Nanobody variants against a Yx(FWY)xxD lipoprotein

The target was a lipoprotein with a Yx(FWY)xxD motif, from Pseudomonadota.

Target sequence: MRKPTAALLALAGAALFSAAVQAQPVKAKDGVLVNEAGMTLYTFDKDAGGKSACNDQCAKIWPPVMAAADAKASGDLTIITRDDGGKQWAYKGKPVYLYSKDAKAGDKSGDNFKDVWHAAKP

Starting nanobody: QLQLVESGGGLVQAGGSMRLSCAASGFIDNYSMGWHRQAPGKQRELVAKIFDSKTTYDDSVKGRFTISRDNTKNTVYLQMNSLKVEDTAVYYCAAELVFYPDDDPYWGQGTQVTVSS

Every structure and every change in binding described here was predicted by computation, and none was measured.

Candidate 1. The first swaps were F99→M and Y100→H in the binder's CDR3, with residues numbered sequentially along each chain. F99 had rested against target Q57, C58 and W117, and Y100 against target I61, with backbone hydrogen bonds to target W62 and K114, respectively. The calculation strongly disfavored the pair and found no reliable placement for the binder. Losing the large rings probably cost important packing, though neither swap could be blamed alone.

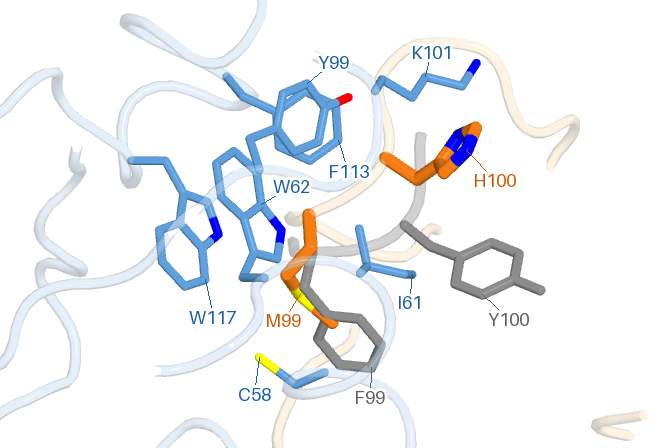
F99→M and Y100→H, with old side chains in gray, new ones in orange, and target residues including C58, I61, W62 and W117 in blue. Throughout, dashed lines are the polar contacts of just the one model drawn; the discussion ignores those that don't recur across predictions.

Candidate 2. Again from the starting design, E96→D shortened a CDR3 acid that had only grazed target K114. This swap was favored, and the candidate became the current lead. D96 lay against K114 and formed a salt bridge with it, suggesting that the shorter side chain placed its charge better. Binder D102 traded its salt bridge with target K101 for a backbone hydrogen bond to K114, and binder P101 lost contact with target F113.

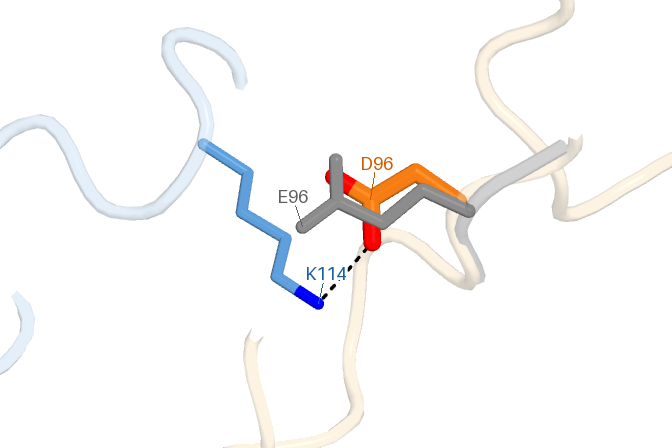
E96→D beside target K114.

Candidate 3. With D96 carried forward, the next swaps were L97→W and F99→G. Binder L97 had made a backbone hydrogen bond to target K114, while F99 sat among target Q57, C58, I61 and W117. The candidate was heavily disfavored, and no dependable complex emerged. Glycine presumably left the ring's space empty, and the bulk of tryptophan may have added to the trouble.

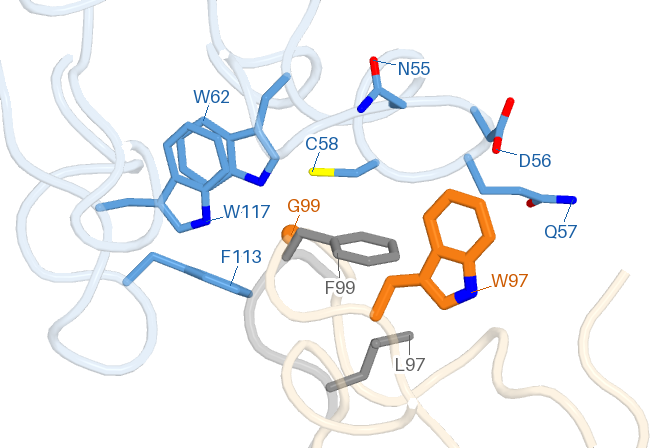
L97→W and F99→G, with target residues including Q57, C58, W62 and W117.

Candidate 4. V98→I and P101→D changed two nonpolar CDR3 residues. V98 had touched target F44 and V116, with a backbone hydrogen bond to W117, and P101 had leaned on target I61 and K101. The calculation disfavored this by a wide margin and could not place the binder with confidence. Isoleucine may have crowded a snug site, or removing proline may have loosened the loop.

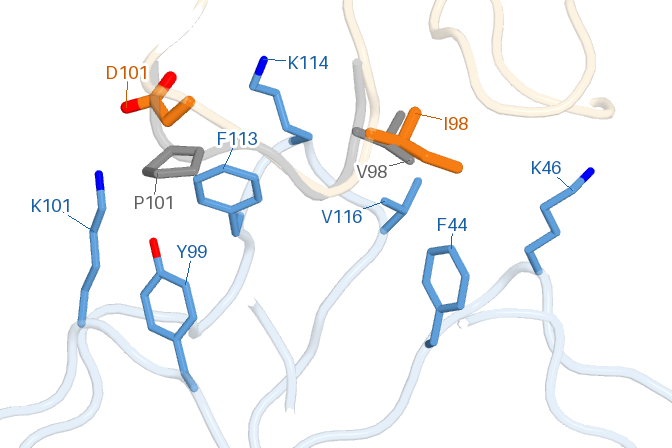
V98→I and P101→D among target residues including F44, K101, F113 and V116.

Candidate 5. Here V98→I, at the site facing target F44 and V116, came with D102→E, at a CDR3 residue that had a backbone hydrogen bond to target K114. This pair was also strongly disfavored, with no trustworthy bound structure. Suspicion fell on the extra carbon of isoleucine, shared with the previous candidate, but that swap was never tested alone.

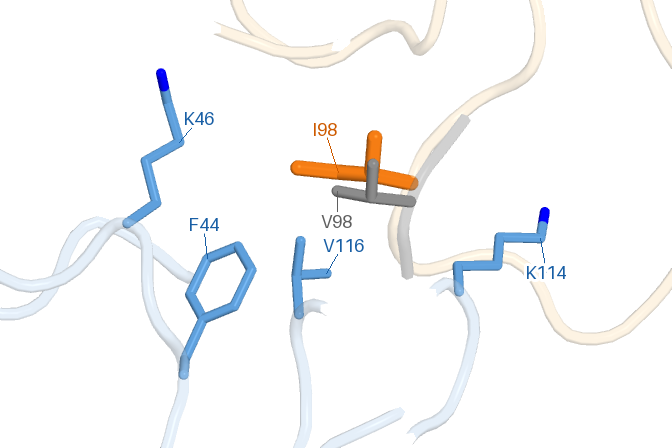
V98→I with target F44, K46, K114 and V116.

Candidate 6. D52→Y in CDR2 was combined with D102→Q in CDR3. Binder D52 had lightly brushed target D45 and K46, and D102 had its backbone bond to target K114. Against the current lead, the result was sharply disfavored. The binding arrangement was too uncertain for contacts to explain why, although an oversized ring at 52 and a lost charge at 102 were both plausible causes.

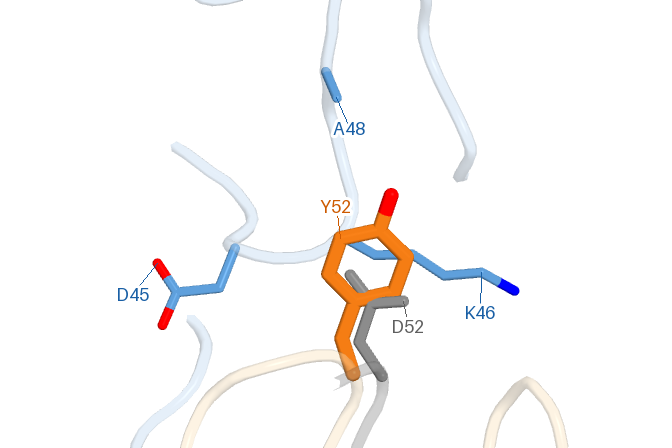
D52→Y near target D45, K46 and A48.

Candidate 7. The swaps were F99→Y and Y100→L, where binder F99 had contacted target Q57, C58, I61 and W117, and Y100 had touched I61. The calculation favored them, and both entered the current lead. Binder Y99 kept the ring's contacts and added a hydrogen bond to Q57, while L100 gave up I61 but retained the backbone bond to target K114. Binder P101 regained target F113, D102 exchanged its backbone bond for a salt bridge with target K101, and binder D103 paired with K114. The new hydroxyl probably helped, though the leucine and the rearranged contacts could have shared the credit.

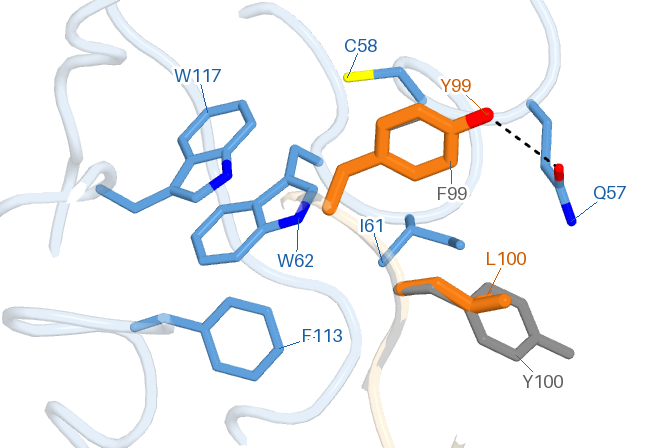
F99→Y and Y100→L, with target residues including Q57, C58, I61 and W117.

Candidate 8. P101→D was paired with D104→N. The binder's proline had nestled against target I61, K101 and F113, whereas D104 had no lasting contact. This candidate was disfavored. Binder D101 kept F113 and formed a salt bridge with target K101, but binder D102 lost its own bridge to that lysine. The target's I61 now touched binder L100 in place of residue 101, and binder Y99 lost its hydrogen bond to target Q57. The new acid seemed merely to take over its neighbor's job at the expense of proline's packing.

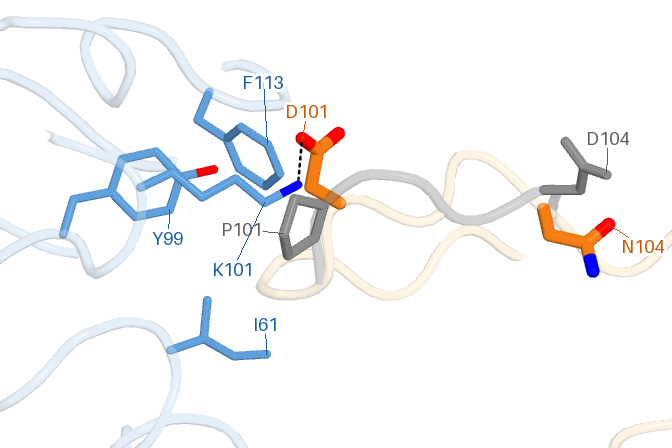
P101→D and D104→N, with the target's I61, Y99, K101 and F113.

Candidate 9. Next came S32→I in CDR1 and D52→L in CDR2. S32 had no consistent partner, and D52 had only skimmed target D45 and K46. Favored by the calculation, this candidate became the current lead. I32 settled against target K114 and L52 against D45 and K46, although binder F51 lost a contact with target F44. Nonpolar side chains can cover the long carbon stem of a lysine, and removing an acid beside D45 may also have eased repulsion. The contributions of the two swaps were not separated.

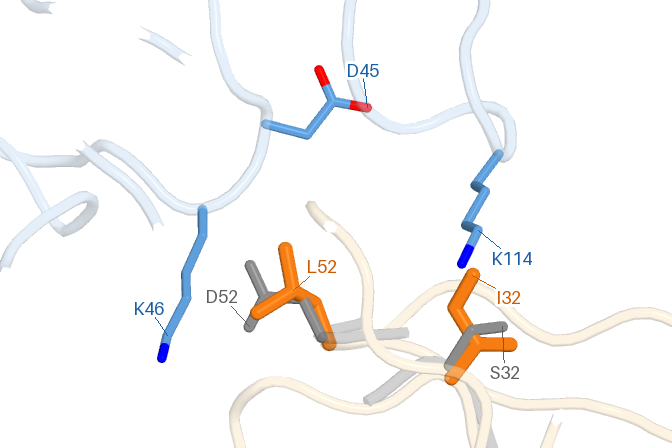
S32→I and D52→L, with target D45, K46 and K114.

Candidate 10. K54→Y in CDR2 accompanied L100→E. In the current lead, K54 had marginal contact with target D115, and L100 lay against target I61 while making its backbone bond to K114. The calculation disfavored the combination. Y54 only grazed target D45, E100 kept the backbone bond but lost I61, and binder Y99 lost its hydrogen bond to target Q57. A charged side chain was probably a poor partner for the nonpolar I61.

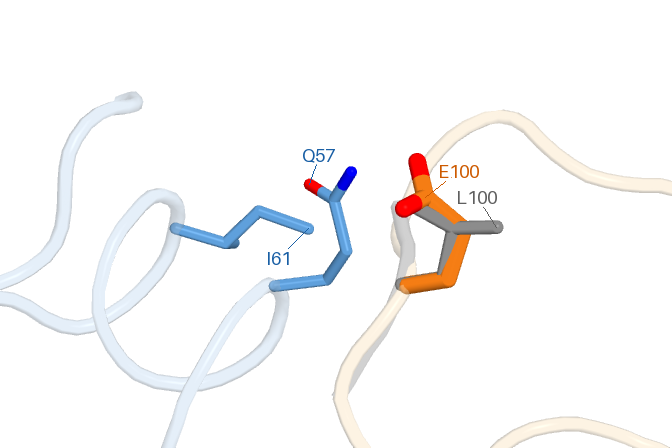
L100→E beside target Q57 and I61.

Candidate 11. D96→E and L97→Y altered two binder residues that held target K114, the first through packing and a salt bridge, the second through a backbone hydrogen bond. Together they were disfavored. All those interactions persisted, so the contacts offered no explanation, although the result agreed with the earlier preference for aspartate at 96.

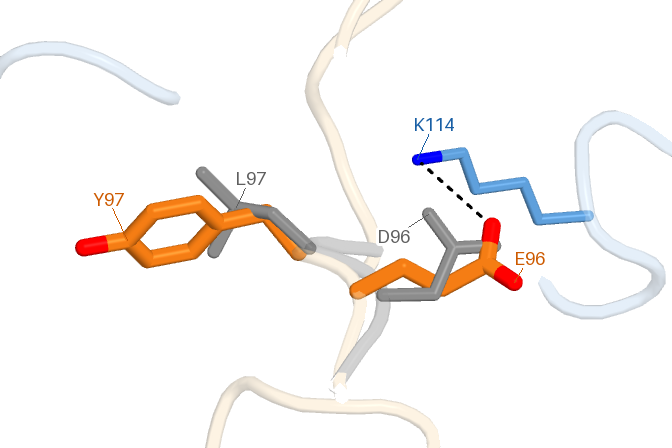
D96→E and L97→Y around target K114.

Candidate 12. The single swap Y99→H replaced the binder ring that touched target Q57, C58, I61 and W117 and hydrogen-bonded to Q57. It was strongly disfavored. Histidine retained only the C58 contact and the backbone bond to target W62, and binder D102 lost its salt bridge with target K101. A smaller, more polar ring apparently could not fill this site, and here no second swap clouded the result.

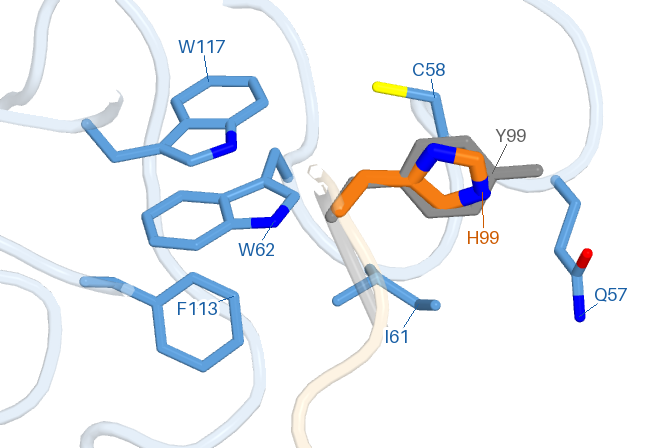
Binder Y99→H among target residues including Q57, C58, I61 and W117.

Candidate 13. K54→H and Y99→T combined a binder position that scarcely reached target D115 with the one lodged among target Q57, C58, I61 and W117. The calculation heavily disfavored them and produced no convincing complex. Given the histidine result, shrinking the tyrosine to threonine was the likelier cause.

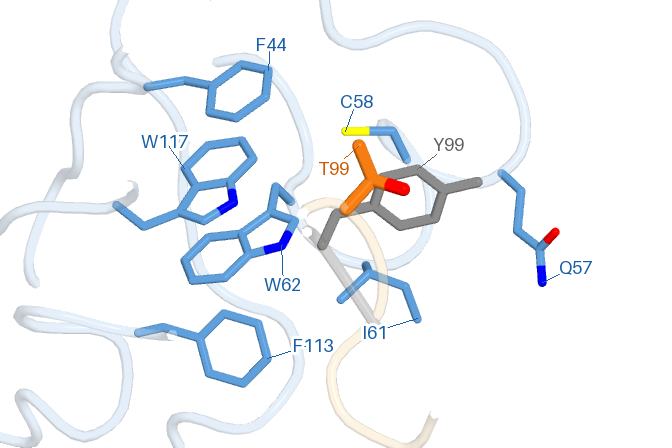
Binder Y99→T, with target residues including Q57, C58, W62 and W117.

Candidate 14. N30→S replaced a CDR1 residue hydrogen-bonded to target K46, and Y99→W enlarged the binder ring lying against target Q57, C58, I61 and W117. The calculation had no clear preference, so the current lead stayed. S30 made only slight contact with K46. W99 kept C58, W117, a hydrogen bond to Q57 and the backbone bond to target W62, but no longer pressed against Q57 or I61. A large aromatic thus seemed acceptable, though the two swaps might have offset each other.

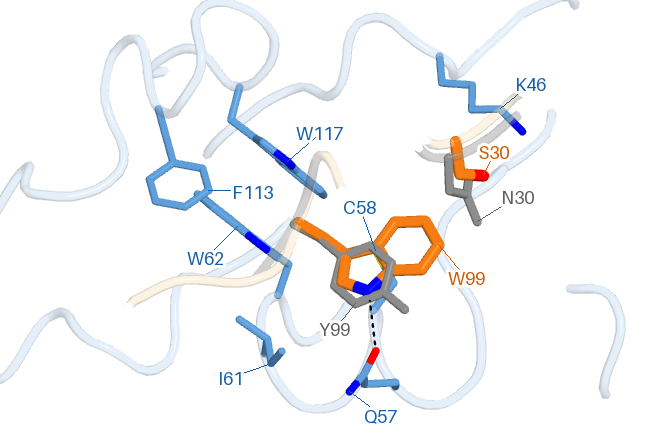
N30→S and Y99→W, with target residues including K46, Q57, C58 and W117.

Candidate 15. L97→F was made alone, at a CDR3 residue whose steady contact was a backbone hydrogen bond to target K114. It was disfavored by a large margin. That bond survived, but binder Y99 lost its hydrogen bond to target Q57, which now touched binder L100. The ring may have disturbed the seating of the loop, though these modest contact changes hardly explained so large an effect. The candidates carrying tryptophan or tyrosine at 97 had also been disfavored.

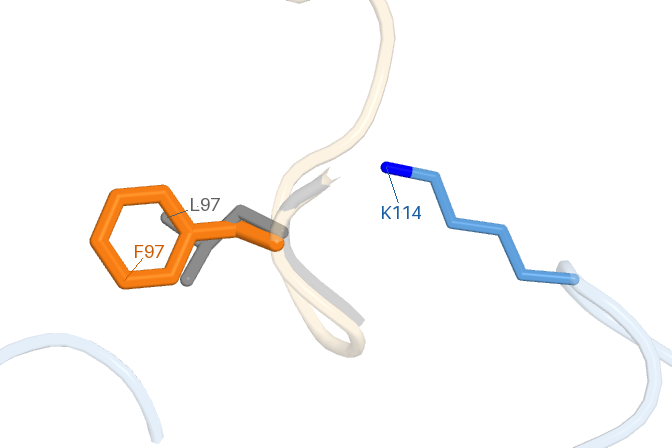
L97→F beside target K114.

Candidate 16. L52→I came with D102→I. Binder L52 had covered target D45 and K46, and D102 had formed a salt bridge with target K101. The calculation disfavored this pair. I52 kept only K46, and I102 made a backbone bond to target K114 in place of the bridge. Binder P101 lost target F113, while binder F51 gained target F44. Either the lost charge pair or a poorer fit of isoleucine at 52 could have been responsible.

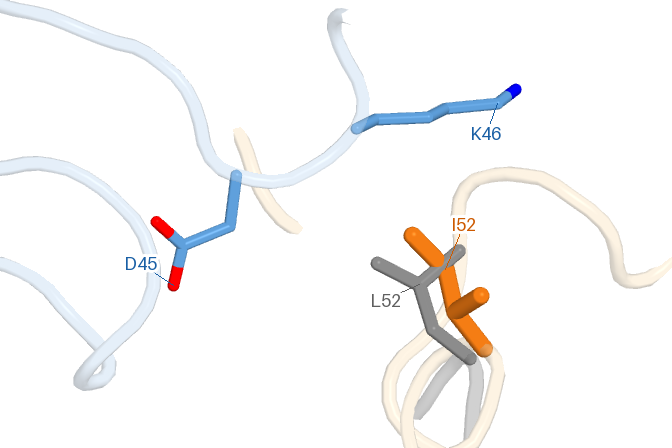
L52→I with target D45 and K46.

Candidate 17. I32→V trimmed a carbon from the CDR1 side chain resting on target K114. The swap was neither clearly favored nor disfavored, and the current lead kept isoleucine. V32 only brushed target K114 and V116, which suggested that close packing at this position mattered little.

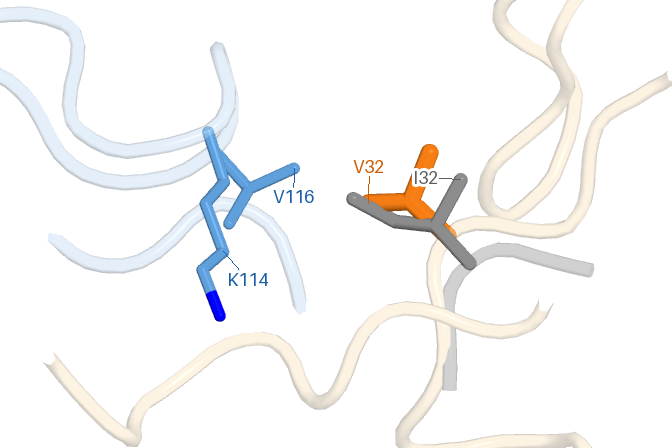
I32→V near target K114 and V116.

Candidate 18. K54→S was joined by P101→D. Binder K54 had been just within reach of target D115, and P101 had contacted target I61, K101 and F113. The result was disfavored by the calculation. S54 found no stable partner, while binder D101 formed a salt bridge with target K101 and kept F113 but lost I61. Every candidate with this aspartate had fallen behind, suggesting that proline's shape was worth more than the added charge, although the swap always had a companion.

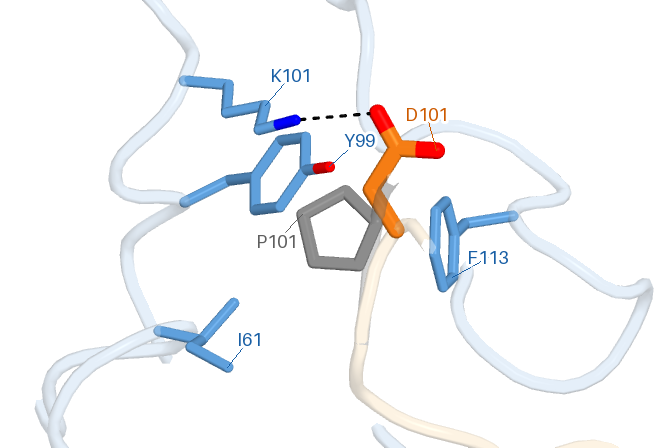
P101→D with the target's I61, Y99, K101 and F113.

The best design overall was candidate 9, carrying S32→I, D52→L, E96→D, F99→Y and Y100→L. The calculation strongly favored it over the starting nanobody and modelled its interface with confidence.

Final sequence: QLQLVESGGGLVQAGGSMRLSCAASGFIDNYIMGWHRQAPGKQRELVAKIFLSKTTYDDSVKGRFTISRDNTKNTVYLQMNSLKVEDTAVYYCAADLVYLPDDDPYWGQGTQVTVSS

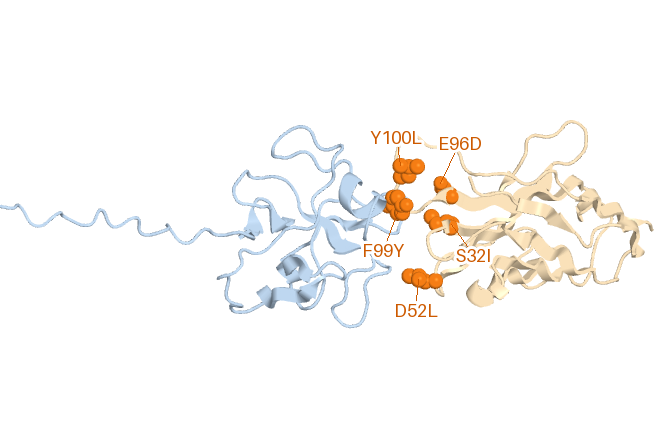
The whole final complex, with the target in pale blue, the binder in pale orange and the side chains that differ from the start as orange spheres.

The predictions favored an interface carried by CDR3, with backbone hydrogen bonds from binder residues 97 to 100 to target K114, W117 and W62. Binder position 99 called for a large aromatic against target C58 and W117, and tyrosine or tryptophan there could also hydrogen-bond to Q57. Around it, the preferred loop had leucine at 97, valine at 98 against target F44 and V116, leucine at 100 against target I61, and proline at 101 against target I61, K101 and F113. Aspartates at binder positions 96 and 102 paired with target K114 and K101, with the evidence clearest at 96. Outside CDR3, the favored design set F51 against target K46 and V116, leucine at 52 against target D45 and K46, and isoleucine at 32 beside target K114, where valine did about as well.

The clearest things to avoid, for predicted binding, were histidine at binder position 99, phenylalanine at 97 and the longer acid at 96, each isolated by a single swap. Paired swaps argued less firmly against nonaromatic residues at 99, other rings at 97, isoleucine at 98, acids at 100 or 101, and replacing the aspartate at 102.